# Pairing a minibinder with a strand of 3-dehydroquinate dehydratase

The target was 3-dehydroquinate dehydratase from Gammaproteobacteria, possibly a single domain of it. The site comprised a β-strand and the loops and helices around it.

Target sequence: MSLLILQGPGIPPEGLPPVLPSRCAGHGIGRVSCGDVEAMAAALRAVPASDAALVLIEPGELQVPRSAIPSLRRTFDALPVPYIELHADGGAELEAWLHPQHGPMAVVVTPHDRARGYAMSLGIAARRLASIEDAEGADRSCPS

Starting minibinder, 81 residues: GLYPFDFSNAKVSEKLAKKFYEFLEENYGISEEELRRLYREGKVIVSYDPKKETLIIEDVESGERIFFALKGNNIRIKIER

Backbone model:
């Protein structure tokens, strides 16, 4: 299983801190840059055919036309895995105007502190992924 | 009303308190005991807003605040400076 990170437009190329939590070292991390709402919706619709067990979304400067809201909401409602919203630059939270039935498992808002936002979001993601894999026994090497 | 620190008297739900301590441990390495020490030393302010069901922790030195709440079983975190 893996974590899929979706990054909207306007996010610096180094979207993650250089050091990741050790608990995520055993789980694959994928990244997809989405230039617009159609690209993000397409990436979300591809999740059921992938090994992604959790999605982390940083919308960045994503612009969502009013006409696209119902379709985007349906895309989120059809997502078969939990997801986290991260907002590092003060953008509007997607949940607040999409009102999805399948809401995010967490919303993390860290204005001007993207590295901290990712650290928090990855910690939450790691705990959920570990819970999904609880049948694999204890990992004593990095309890943190 | 708001309680500066004592979740049993502030009527913080058991679920919210559990999730809050898990968050602190995982993201800051802070145990409940360490949080109480920081509070006694005046390094943090911890309060609860019962209308919004939101825990607020403030770093006294920086003035930064973390707002921690739940929506159902889902986590809501916001940082203000």
């Amino acid at each position: 299983m893996s974590l899929l990170i979706l990054q909207g437009p306007g996010i610096p190329p180094e979207g993650l801190p250089p050091v990741l939590p050790s608990r995520c070292a055993g789980h694959g991390i994928g990244r997809v840059s989405c230039g617009d709402v159609e690209a993000m919706a397409a990436a979300l619709r591809a999740v059921p055919a992938s090994d992604a067990a959790l999605v982390l979304i940083e919308p960045g400067e994503l612009q969502v036309p009013r006409s696209a809201i119902p379709s985007l909401r349906r895309t989120f409602d059809a997502l078969p895995v939990p997801y986290i919203e991260l907002h590092a630059d003060g953008g509007a939270e997607l949940e607040a105007w999409l009102h999805p039935q399948h809401g995010p498992m967490a919303v993390v808002v860290t204005p001007h502190d993207r590295a901290r936002g990712y650290a928090m979001s990855l910690g939450i993601a790691a705990r959920r992924l570990a819970s999904i894999e609880d049948a694999e026994g204890a990992d004593r090497s990095c309890p943190s | 009303g708001l309680y500066p620190f004592d979740f049993s008297n502030a009527k913080v739900s058991e679920k919210l308190a559990k999730k809050f301590y898990e968050f602190l441990e995982e993201n800051y390495g802070i145990s409940e005991e360490e949080l109480r020490r920081l509070y006694r030393e005046g390094k943090v302010i911890v309060s609860y807003d019962p209308k919004k069901e939101t825990l607020i922790i403030e770093d006294v030195e920086s003035g930064e605040r973390i707002f921690f709440a739940l929506k159902g079983n889902n986590i809501r975190i916001k940082i203000e400076r």

Nothing was measured experimentally; all structures and binding effects were computational predictions.

The binder's fourth strand paired its backbone with target M105, V107 and V109, while its first helix lay against target M120 and R127. Salt bridges reached target E95, D113, R116 and R127. A script chose the substitutions, all in the binder, and each trial was built on and compared with the best design so far, called the reference.

## The paired strand

Trial 1 combined K11N, in a loop without steady target contact, and I75P. Binder I75 had rested on target A106 and made backbone hydrogen bonds with M105 and V107. Predicted affinity improved greatly, and both substitutions entered the reference. P75 kept the A106 contact and V107 bond but, lacking a backbone NH, lost the M105 bond. Some packing elsewhere also disappeared, so the contacts did not explain the gain. Proline may have preorganized the strand, though neither substitution was tested alone.

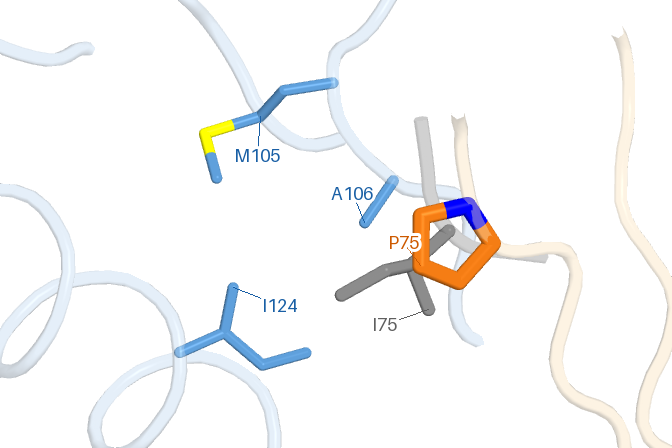
I75P beside target M105, A106 and I124, with the old side chain gray, the new one orange and target residues blue. In every panel, a dashed line is a polar contact in that particular model; some don't hold up in repeat predictions, and the text doesn't count them.

Trial 2 introduced N74R and P75V. Binder N74 had touched target M105, while P75 met A106 and V107. The pair was modelled as strongly unfavorable. No reliable binding arrangement emerged, leaving it unclear whether the long, charged arginine or the loss of proline mattered more.

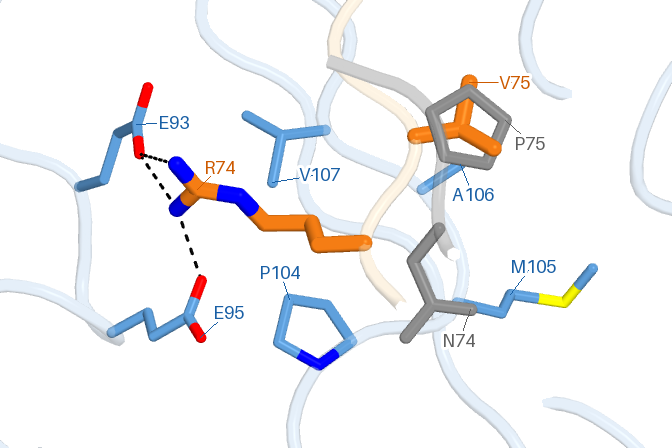
N74R and P75V near target E93, E95 and P104 through V107.

## The helical face and the strand's far end

Trial 3 made E26I and R81E. Binder E26 had met target R127 through packing, a salt bridge and a backbone hydrogen bond; binder R81 had bridged to target D113, close to R116. Swapped into the reference, these substitutions severely impaired predicted binding. The binder shifted, I26 kept only the packing, and E81 had no lasting contact. Repulsion between the new glutamate and target D113 may have contributed.

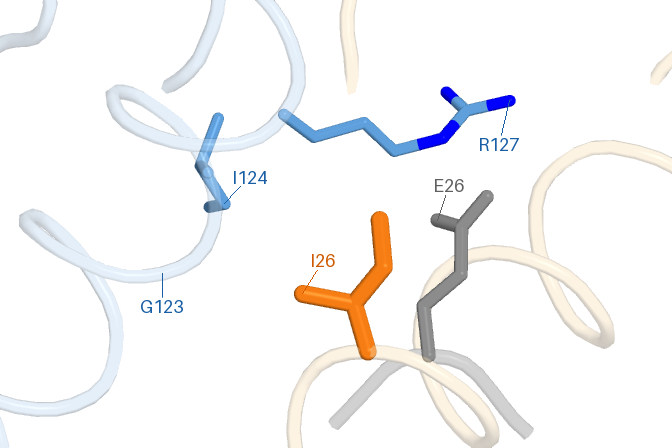
E26I with target G123, I124 and R127.

Trial 4 paired E26H, opposite target R127, with I79T. Binder I79 had bonded to the backbone of target V109 and nestled against T110, R116 and M120. Adding both was expected to make binding much weaker. The binder could not be placed with confidence. A smaller, more polar threonine plausibly filled the space beside M120 less well, although histidine's share was unknown.

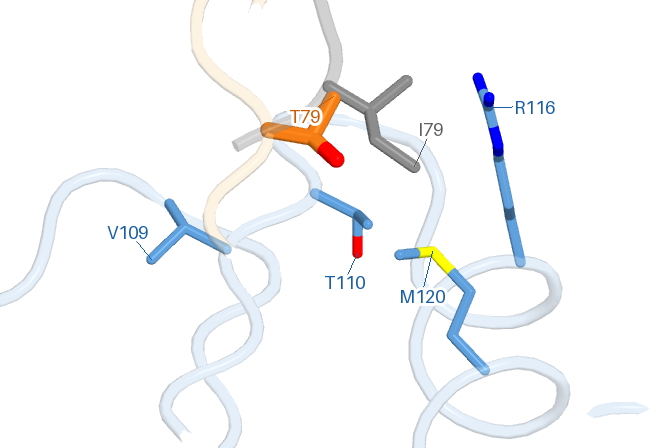
I79T among target V109, T110, R116 and M120.

Trial 5 tried Y28F and P75W. Binder Y28 had leaned on target M120, and P75 on A106. Computed affinity fell far below that of the reference. F28 reached target M120, I124 and R127, while W75 kept the V107 backbone bond but left A106. Binder N27 and R76 gained contacts, but F23 came off target M120 and E26 lost its salt bridge and packing with R127. The new contacts apparently did not repay the rearrangement.

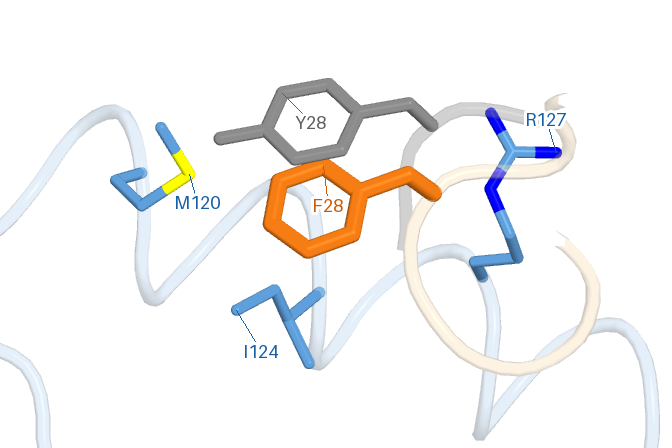
Y28F near target M120, I124 and R127, with the old binder laid onto the new pose.

Trial 6 made E26K, at the salt bridge to target R127, and I79E, at the contact with target T110, R116 and M120. The predicted effect was highly unfavorable, and no dependable pose was found. Lysine beside arginine could have been repulsive, and glutamate against methionine would probably have paid a price for shedding water.

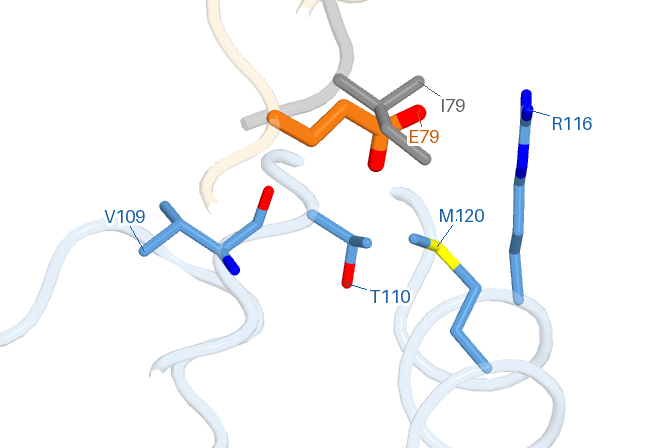
I79E with target V109, T110, R116 and M120.

Trial 7 combined E26Q and Y28L, replacing helix residues that had touched target R127 and M120, respectively. Together they sharply reduced modelled binding. Q26 still lay against R127, but L28 only grazed target R116 and M120. Leucine may have lacked the reach and broad face of the aromatic ring.

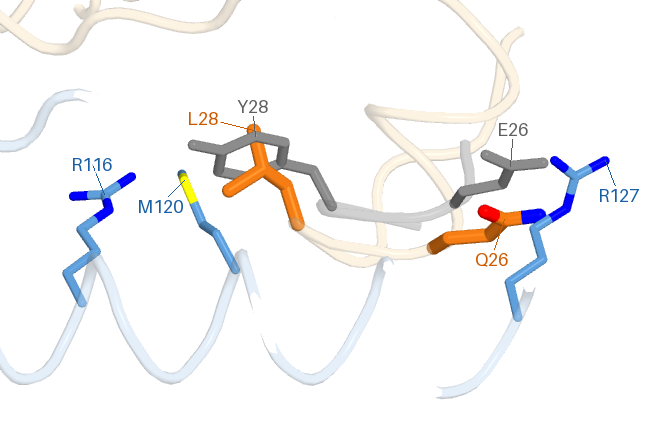
E26Q and Y28L facing target R116, M120 and R127.

## The polar rim

Trial 8 introduced E64D and K71N in the binder's third strand. E64 had formed a salt bridge with target R116, and K71 with target E95. Binding was predicted to become much weaker, with no well-defined complex. Aspartate kept the charge but shortened the reach, and asparagine gave up both charge and length, so either bridge could have suffered.

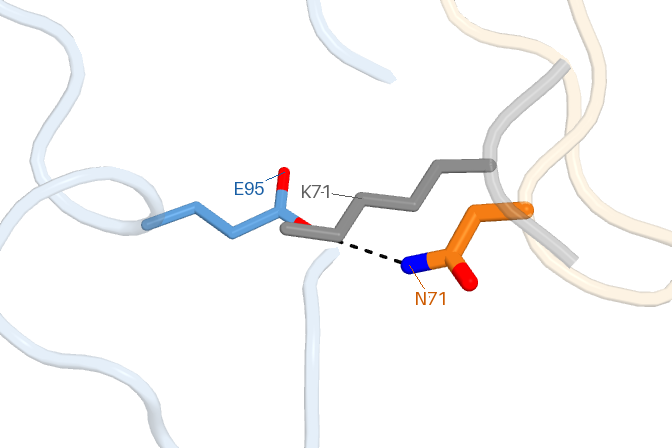
K71N beside target E95.

Trial 9 made N74I and R81F, where the old residues had touched target M105 and bridged to target D113. Predicted affinity declined steeply. The binder's placement was uncertain, so no contacts could show why these two hydrophobic replacements fared poorly.

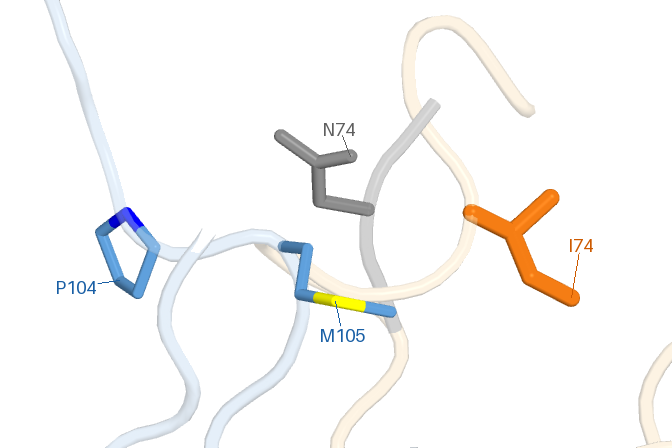
N74I near target P104 and M105, with the variant laid onto the earlier design's pose.

Trial 10 tried K71R and N74Q, at the contacts with target E95 and M105. This combination was computed to be very unfavorable and gave no trustworthy pose. Both substitutions preserved charge or polarity, suggesting that length or shape mattered at one position or both.

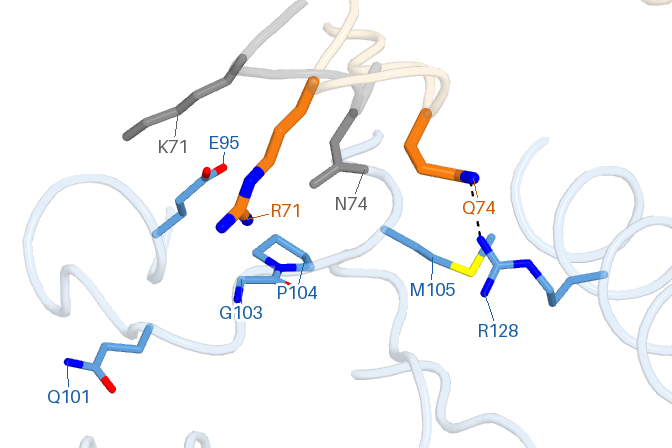
K71R and N74Q with target residues including E95, P104 and M105.

Trial 11 paired E26A with R81K, changing the salt-bridge partners of target R127 and D113. Placed in the reference, they greatly weakened predicted binding. A26 still touched R127, without the polar bonds, and K81 retained the D113 bridge. Alanine may have covered R127 less well, but the contacts did not clearly account for so large a drop.

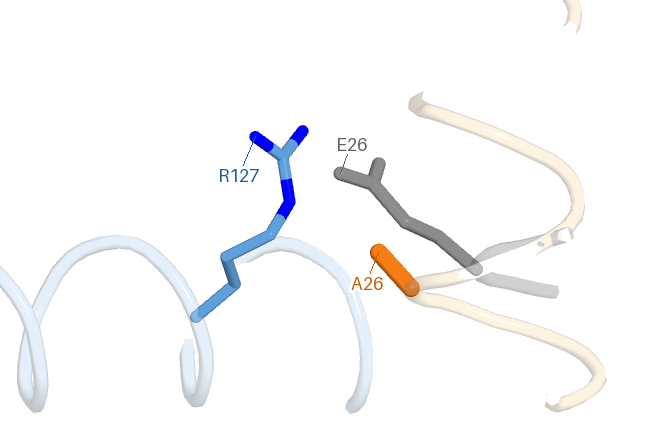
E26A beside target R127.

Trial 12 combined E26Q and N74T, at positions that had met target R127 and M105. Much weaker binding was expected from the pair. Q26 kept only its backbone hydrogen bond to R127, and T74 moved onto target P104 and A106. Binder P75 lost A106, while binder R76 traded target E95 for E93, which binder K71 also reached. The β-branched threonine may have disturbed the seating of the strand.

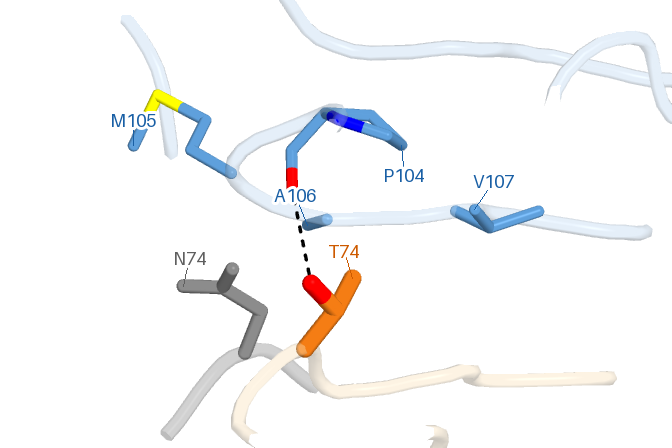
N74T alongside target P104, M105, A106 and V107.

## Along the strand and its neighboring helix

Trial 13 made E64P and K78F. Binder E64 had bridged to target R116, and K78 had lain across target V109. Modelled affinity dropped far below the reference, and the complex was left unresolved. Proline removed a charge and might have distorted the third strand, but its effect could not be separated from phenylalanine's.

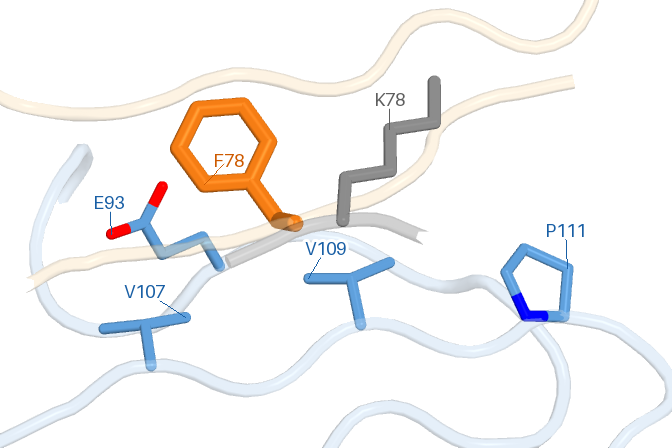
K78F near target E93, V107, V109 and P111.

Trial 14 paired E26Q, at the salt bridge to target R127, with I57K, at a second-strand position without steady target contact. The prediction was favorable, and both substitutions were carried forward. Q26 rested on R127, K57 made no lasting contact, and binder N27 gained packing against target M120. The salt bridge was evidently dispensable in this setting, which suggested that Y28L and N74T had contributed to the earlier losses with E26Q. However, I57K could instead have offset a cost of glutamine, and neither substitution could be credited alone.

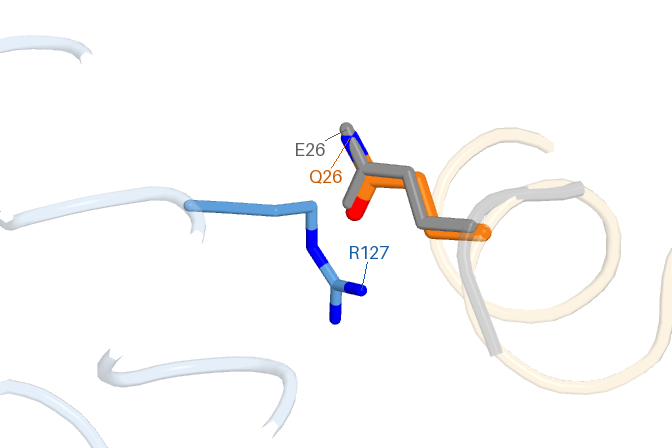
E26Q beside target R127.

Trial 15 introduced I77G and R81A. Binder I77 had made backbone bonds with target V107 and V109 and touched M120; R81 had no steady contact in this reference. The swap badly impaired computed binding. In a different pose, G77 kept only the V107 bond, while A81 took up target V109, R116 and M120. Glycine probably loosened the strand by removing a hydrophobic side chain and adding flexibility.

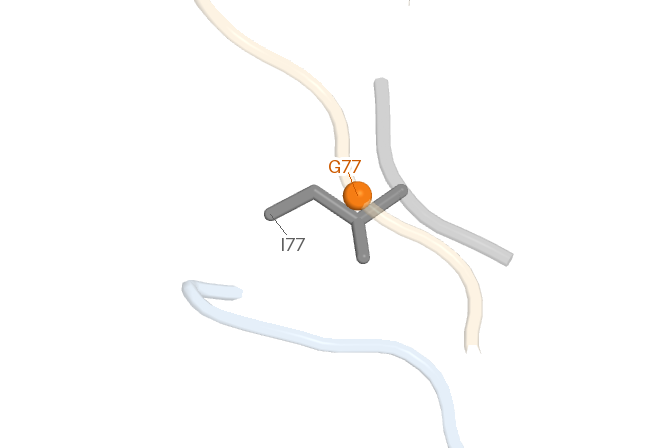
I77G, with the old binder laid onto the new pose and no target residue close enough to draw.

Trial 16 tried E64P and N74L, replacing the partners of target R116 and M105. Adding them was predicted to weaken binding greatly, and no convincing placement emerged. The shared outcome with trial 13 cast suspicion on E64P, though every earlier pair altering N74 had also lost ground.

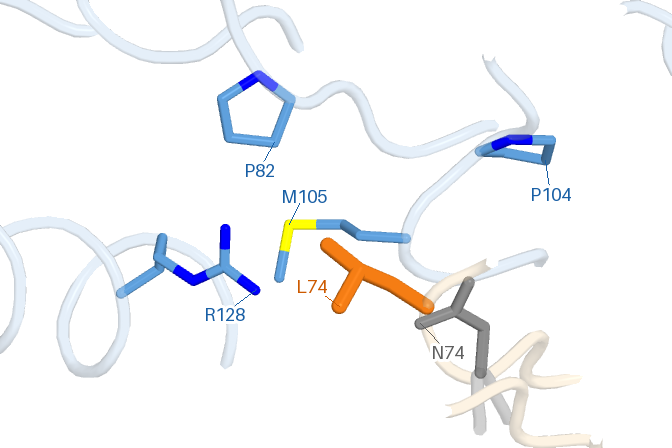
N74L near target P82, P104, M105 and R128.

Trial 17 combined N27Y and N74W. Binder N27 had touched target M120 and hydrogen-bonded to R127, while N74 met target M105. Predicted affinity showed a large decline. Y27 kept those contacts and added hydrogen bonds to the target backbone at M120 and I124; W74 spread over target M105, R127 and R128. Binder Q26 lost its hold on R127. The bulky rings may have crowded the interface, but the contacts alone did not explain the result.

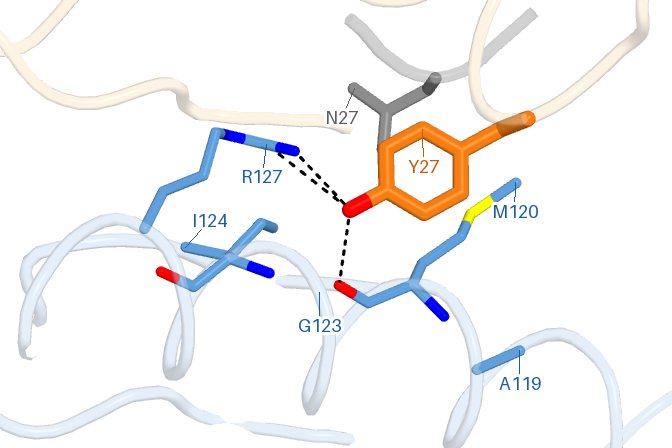
N27Y among target A119, M120, G123, I124 and R127.

## The whole interface

The best design carried K11N, E26Q, I57K and I75P, from trials 1 and 14. It had a confidently modelled interface and was predicted to bind far better than the start.

Final sequence: GLYPFDFSNANVSEKLAKKFYEFLEQNYGISEEELRRLYREGKVIVSYDPKKETLIKEDVESGERIFFALKGNNPRIKIER

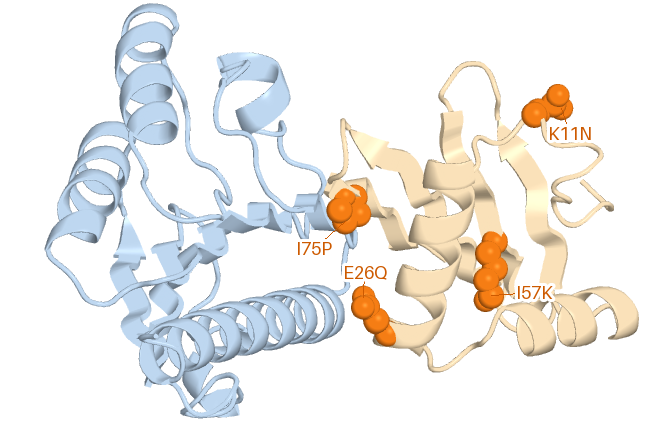
The final complex, with the target pale blue, the binder pale orange and side chains differing from the start as orange spheres.

The predictions favored a binder strand paired with target V107 and V109, with proline at binder position 75 over target A106 and isoleucines at 77 and 79 against target M120. Binder F23, N27 and Y28 covered that methionine from the helix, and binder K78 lay over target V109. Around this core, the favored design kept an acidic E64 for target R116, basic K71 and R76 for target E95, and a small, polar N74 beside target M105. Neutral glutamine served opposite target R127, at least alongside I57K.

Because substitutions came in pairs, the preferences at single positions remained inferences. The predictions argued against glycine or polar residues at the strand's isoleucines, shortening or removing the charged partners of target E95 and R116, replacing binder N74 or Y28, and adding bulky rings at binder positions 27 and 75, even when new contacts appeared.